# A nanobody against a nucleotidyltransferase family protein

The surface this nanobody covers is built around a helix of the target, together with a neighbouring strand and parts of nearby loops and helices. It mixes small and nonpolar side chains with a few acidic ones. The target is a nucleotidyltransferase family protein from Gammaproteobacteria, and the binder is a VHH domain of 119 residues.

Target sequence: MSTKPVIGLLLAAGLSSRYRAVSGRHKLLEAVPDGLPGAGTPLALCAARSLRAGTDAVLAIVRPEDEPLAGLLAASGCEVLGFASPGLGASLAFGVRARPEAGGWLVLPADLPFVRPSTVQAVRAALAVSPCAAPAYRNQRGHPVGFGARHYAALAALDGDRGARDLLETRGWQRIGVDDPGCVADIDVPADLEACLRPR

Starting nanobody sequence: EVQLVESGGGVVQPGGSLRLSCAASGSLSRFSFTAWYRQAPGKQRELVALISRGGYIYSADSVKGRFTISRVNAKDTVYLQMNSLRPEDTALYYCYMSRYGGYRYVHYWGQGTLVTVSS

Every structure here is computed rather than measured, and each verdict on binding is a prediction drawn from a modelled interface. Residues are numbered sequentially along each chain, with no antibody numbering scheme. All mutations are in the nanobody, and each mutant is compared with the baseline, the best design up to that point.

## F33N

F33N is predicted to be a step down from the baseline. In CDR1, F33 lies against A70, G71 and A74 of the target helix. Asparagine keeps the G71 contact and hydrogen-bonds to the backbone of target E67, but gives up both alanines. Binder Y37 gains a backbone hydrogen bond and packing at target A75, while binder R53 and Y103 lose some packing. Small helix residues leave a flat patch, which a broad ring probably covers better than a short amide.

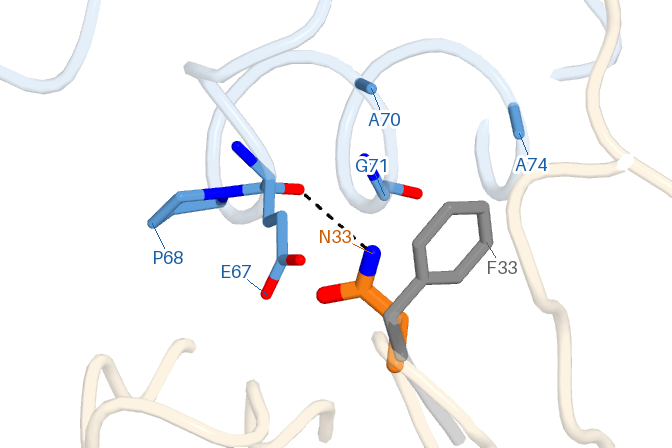
F33N with target E67, P68, A70, G71 and A74, showing the old side chain in gray, the new one in orange and target residues in blue. In every panel, a dashed line is a polar contact in that particular model; the text goes by what most predictions agree on, which may be fewer bonds.

## F33L

Following F33L, predicted binding is sharply reduced. Leucine is nonpolar like phenylalanine, yet the mutant has no reliable docked position, so there are no new contacts to inspect. The patch at target A70, G71 and A74 seems to need the size or flatness of the ring as well as its hydrophobicity.

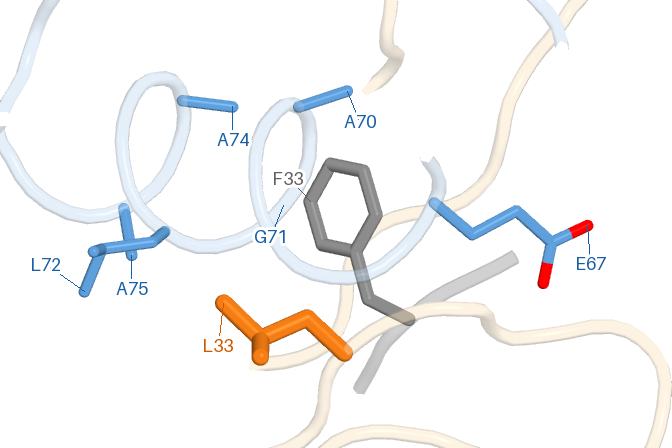
F33L with target E67, A70, G71, L72, A74 and A75.

## F33I and S52L

Together, F33I and S52L are expected to weaken the complex greatly. The ring on the target helix is again removed, and the small CDR2 serine touching target P68 becomes much bulkier. No dependable binding arrangement emerges. Losing F33 could be enough, given the previous mutants, but the two effects cannot be separated.

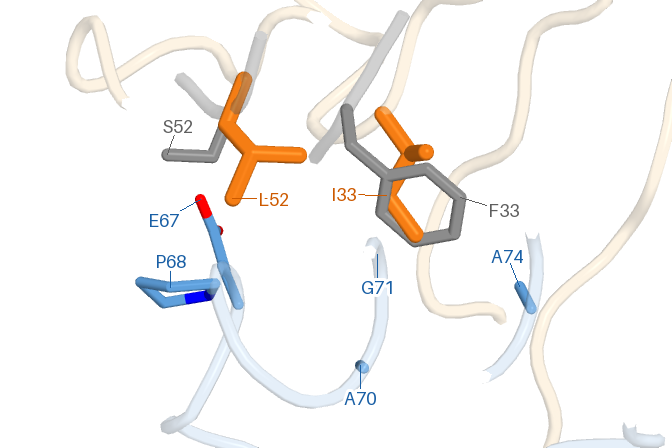
F33I and S52L with target E67, P68, A70, G71 and A74.

## Y58P

The prediction for Y58P is a large loss. Y58, in CDR2, rests on a nonpolar cluster formed by target P42, L45 and L72, and the proline mutant cannot be placed with confidence. Proline lacks tyrosine's reach and also constrains the backbone, so either lost packing or local distortion could be responsible.

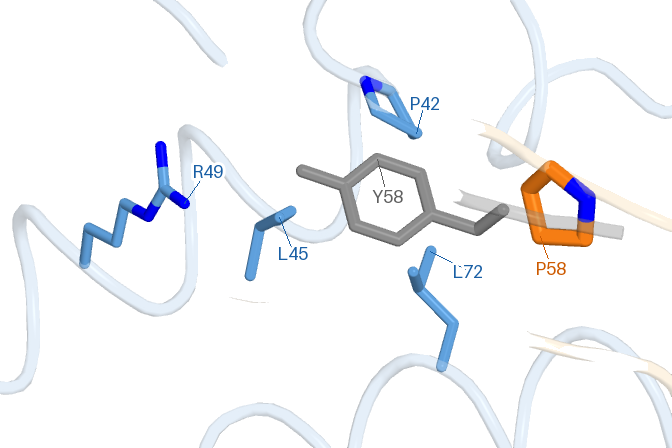
Y58P with target P42, L45, R49 and L72.

## T34S and G54D

T34S with G54D is a predicted improvement on the baseline. Position 34, in CDR1, has no consistent target contact as either threonine or serine. In CDR2, G54 has none either, whereas the new aspartate packs against target P68. Binder Y37 also touches target A75 and hydrogen-bonds to its backbone, though it does the same in the weaker F33N mutant.

The added P68 contact is a plausible explanation, but neither mutation is tested alone. Both are carried into the new baseline.

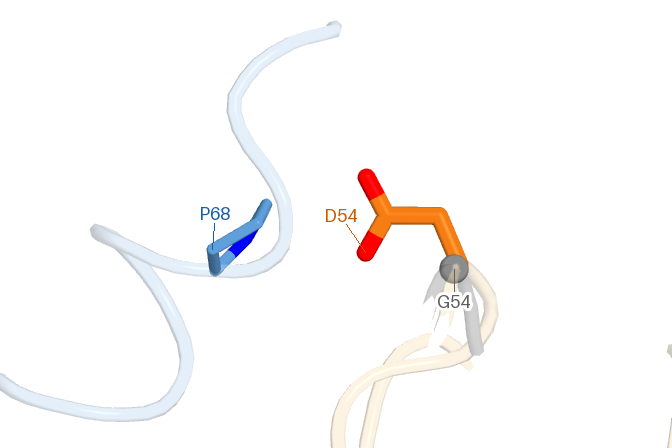
G54D with target P68.

## R104K

After R104K, modelled binding falls steeply. R104, in CDR3, forms a salt bridge with E79 and packs against L81, both on the target strand. Lysine keeps the positive charge but only grazes target E79, V80 and L81. Arginine's longer reach and flat guanidinium group probably let it pair with the acid and cover the leucine at once.

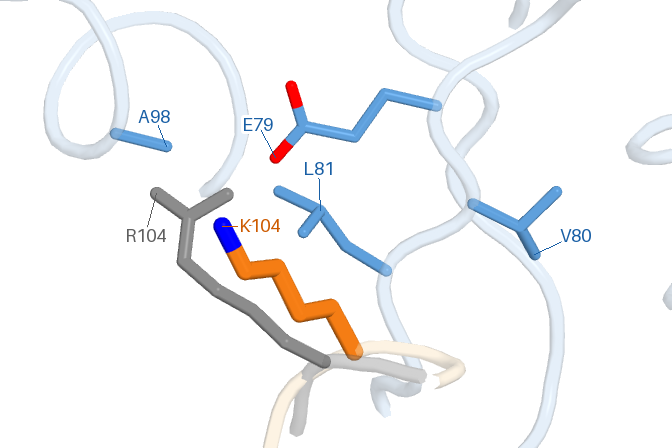
R104K with target E79, V80, L81 and A98.

## R53I

R53I is expected to leave the complex much weaker. The CDR2 arginine both packs against target E67 and forms a salt bridge with it. With isoleucine, the model finds no convincing placement for the nanobody. A short, branched hydrocarbon cannot pair with a carboxylate, which likely accounts for much of the loss.

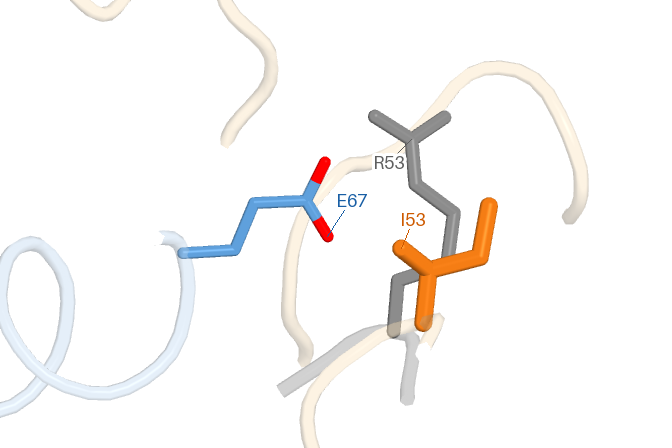
R53I with target E67.

## D54R

For D54R, the forecast is a heavy loss. The aspartate's packing on target P68 disappears, and the arginine merely brushes target E65 and E67. Binder S32 also loses the hydrogen bond it makes to E67 in the baseline. Adding a positive charge near acids might look attractive, but no salt bridge forms, and the long side chain may instead disturb the neighbouring contacts.

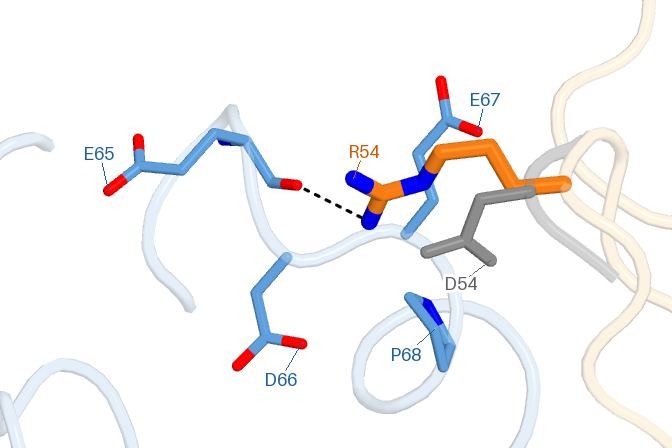
D54R with target E65, D66, E67 and P68.

## S32D

S32D is predicted to fall far below the baseline. In CDR1, S32 sits against target E67 and hydrogen-bonds to it, whereas the mutant yields no trustworthy model of the complex. Aspartate would replace a hydrogen-bond donor with a negative charge beside the glutamate, so repulsion is a reasonable inference.

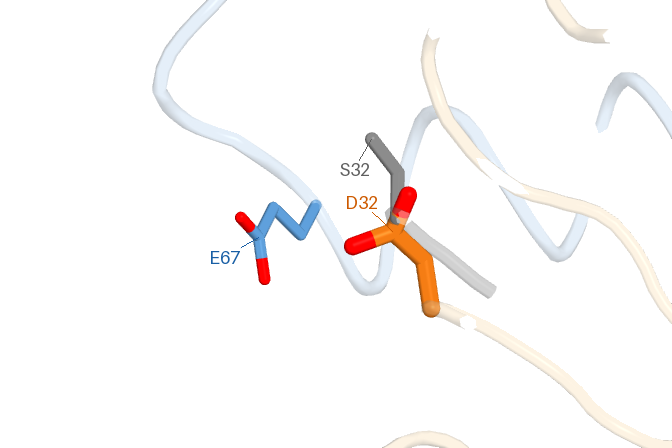
S32D with target E67.

## Y100I

With Y100I, predicted binding is enhanced. The CDR3 tyrosine packs against target P64 and G82, while isoleucine makes only a glancing contact with G82. The contacts do not explain this gain, although a smaller side chain might let the loop settle more comfortably. I100 joins the baseline.

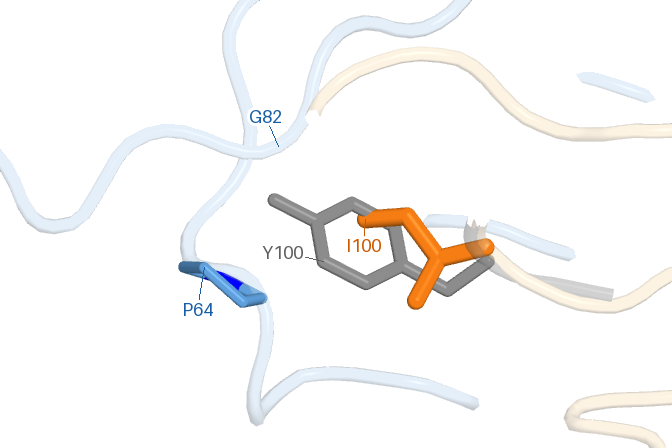
Y100I with target P64 and G82.

## Y58V

Y58V is expected to weaken the complex severely. As with proline at this position, no credible docked structure results. Valine does not restrict the backbone as proline does, so the simplest explanation for both mutants is that a short side chain cannot span target P42, L45 and L72.

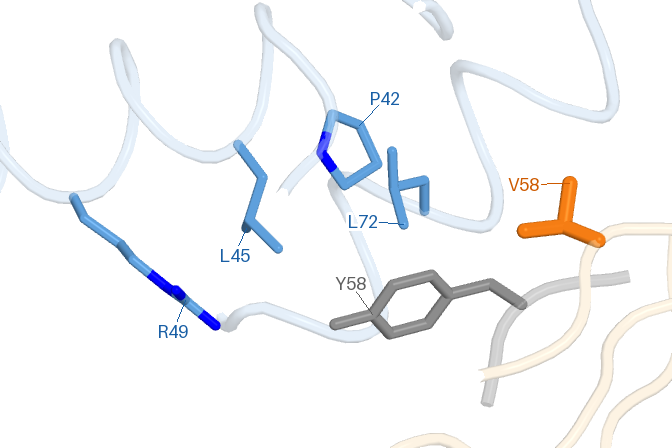
Y58V with target P42, L45, R49 and L72.

## I100L

The computed verdict on I100L is a gain. Where isoleucine just skims target G82, leucine packs against target P64. The two side chains are isomers, but leucine branches farther from the backbone, which may give a better fit. Tyrosine also reaches P64, so shape probably matters more than the mere presence of that contact. L100 is carried forward.

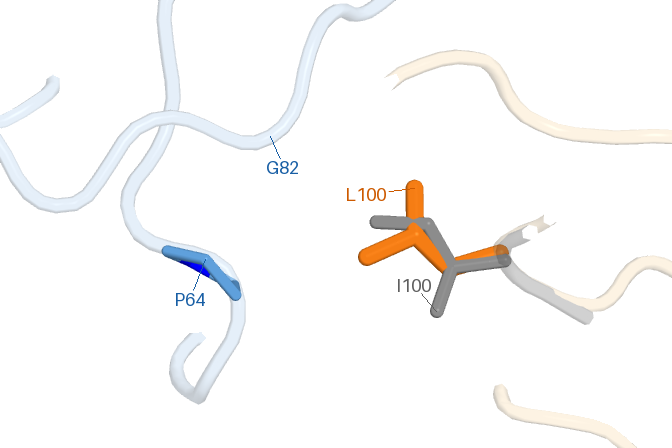
I100L with target P64 and G82.

## S32K

S32K is a predicted regression from the baseline. Lysine still packs against target E67 and trades the serine's hydrogen bond for a salt bridge. Binder S52 now touches E67 too, but binder D54 ends up close to that same negative charge. This repulsion, or crowding around a glutamate already paired with binder R53, may outweigh the new bridge. Serine is favoured over both charged replacements.

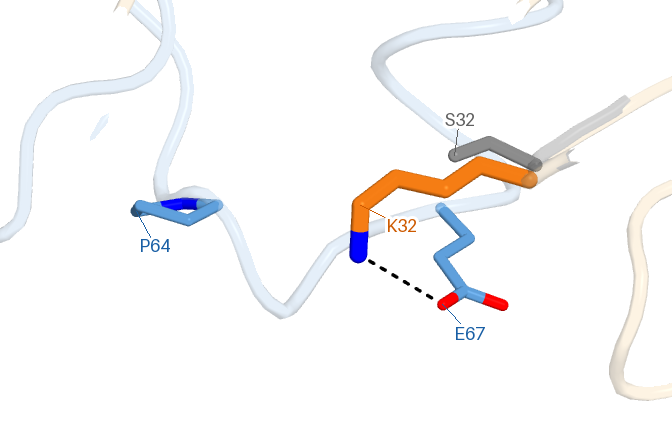
S32K with target P64 and E67.

## R53K and L100I

Following R53K and L100I, modelled binding is greatly reduced. K53 packs against target E67 without the arginine's salt bridge, and binder S32 loses its hydrogen bond to E67. Isoleucine at 100 retains contact with target P64 here. The visible damage centres on E67, but L100I reverses an earlier gain, so this mutant alone cannot apportion the loss.

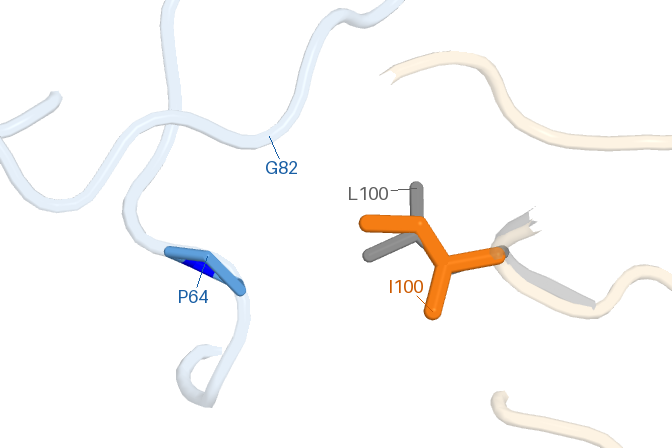
L100I with target P64 and G82.

## S52T and Y105Q

The pair S52T and Y105Q is expected to weaken the complex substantially. Threonine keeps the serine's contact with target P68. In CDR3, Y105 packs between A70 on the target helix and V80 on the strand, whereas glutamine only lightly touches target A74, C78 and V80.

The rest of CDR3 is affected too. Binder L100 shifts from target P64 to A70, and binder Y103 loses both its packing on target L81 and its backbone hydrogen bond to target G82. This suggests that the Y105 ring helps seat the loop, although a contribution from S52T cannot be excluded.

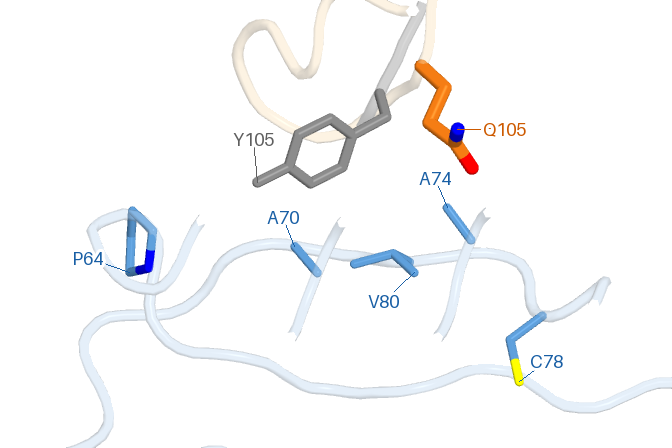
Y105Q with target P64, A70, A74, C78 and V80.

## R53K

The prediction for R53K alone is a loss. Lysine again packs against target E67 but forms no salt bridge, suggesting that arginine's geometry matters along with its charge. The drop is smaller than when L100I accompanies it, which agrees with the earlier preference for leucine at 100.

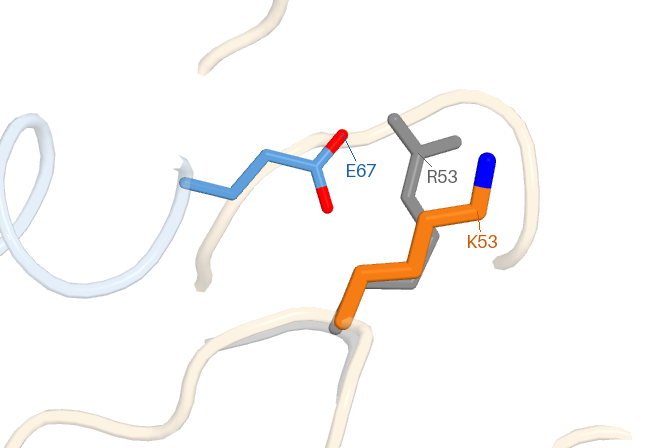
R53K with target E67.

## The final design

The best design overall is the baseline established by I100L. It differs from the start by T34S, G54D and Y100L. Its interface is modelled with confidence, and it is predicted to bind far better than the starting nanobody.

Final nanobody sequence: EVQLVESGGGVVQPGGSLRLSCAASGSLSRFSFSAWYRQAPGKQRELVALISRDGYIYSADSVKGRFTISRVNAKDTVYLQMNSLRPEDTALYYCYMSRLGGYRYVHYWGQGTLVTVSS

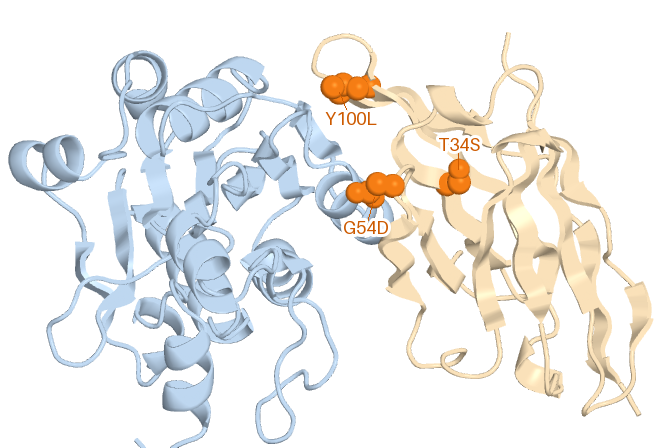
The whole final complex, with the target in pale blue, the binder in pale orange and side chains that differ from the start as orange spheres.

## What this target wants from a binder

The predictions favour aromatic rings on the nonpolar patches: binder F33 over target A70, G71 and A74, and binder Y58 over target P42, L45 and L72. Binder Y105, between target A70 and V80, probably belongs with them, though it is changed only alongside another residue. Position 100, near target P64, is the exception, with leucine preferred to isoleucine and both to tyrosine.

At the acidic residues, the models favour arginine: binder R53 for target E67 and binder R104 for target E79. A small hydrogen-bonding serine suits binder position 32, and aspartate at 54 beside target P68 is favoured in combination with S34. Binder L47, L50, Y56 and Y103 complete the interface, with Y103 hydrogen-bonding to the target strand through its backbone, but their importance is untested.

The predictions argue against shrinking the rings at binder positions 33 and 58, treating lysine as interchangeable with arginine, placing either charge at 32, or introducing arginine at 54.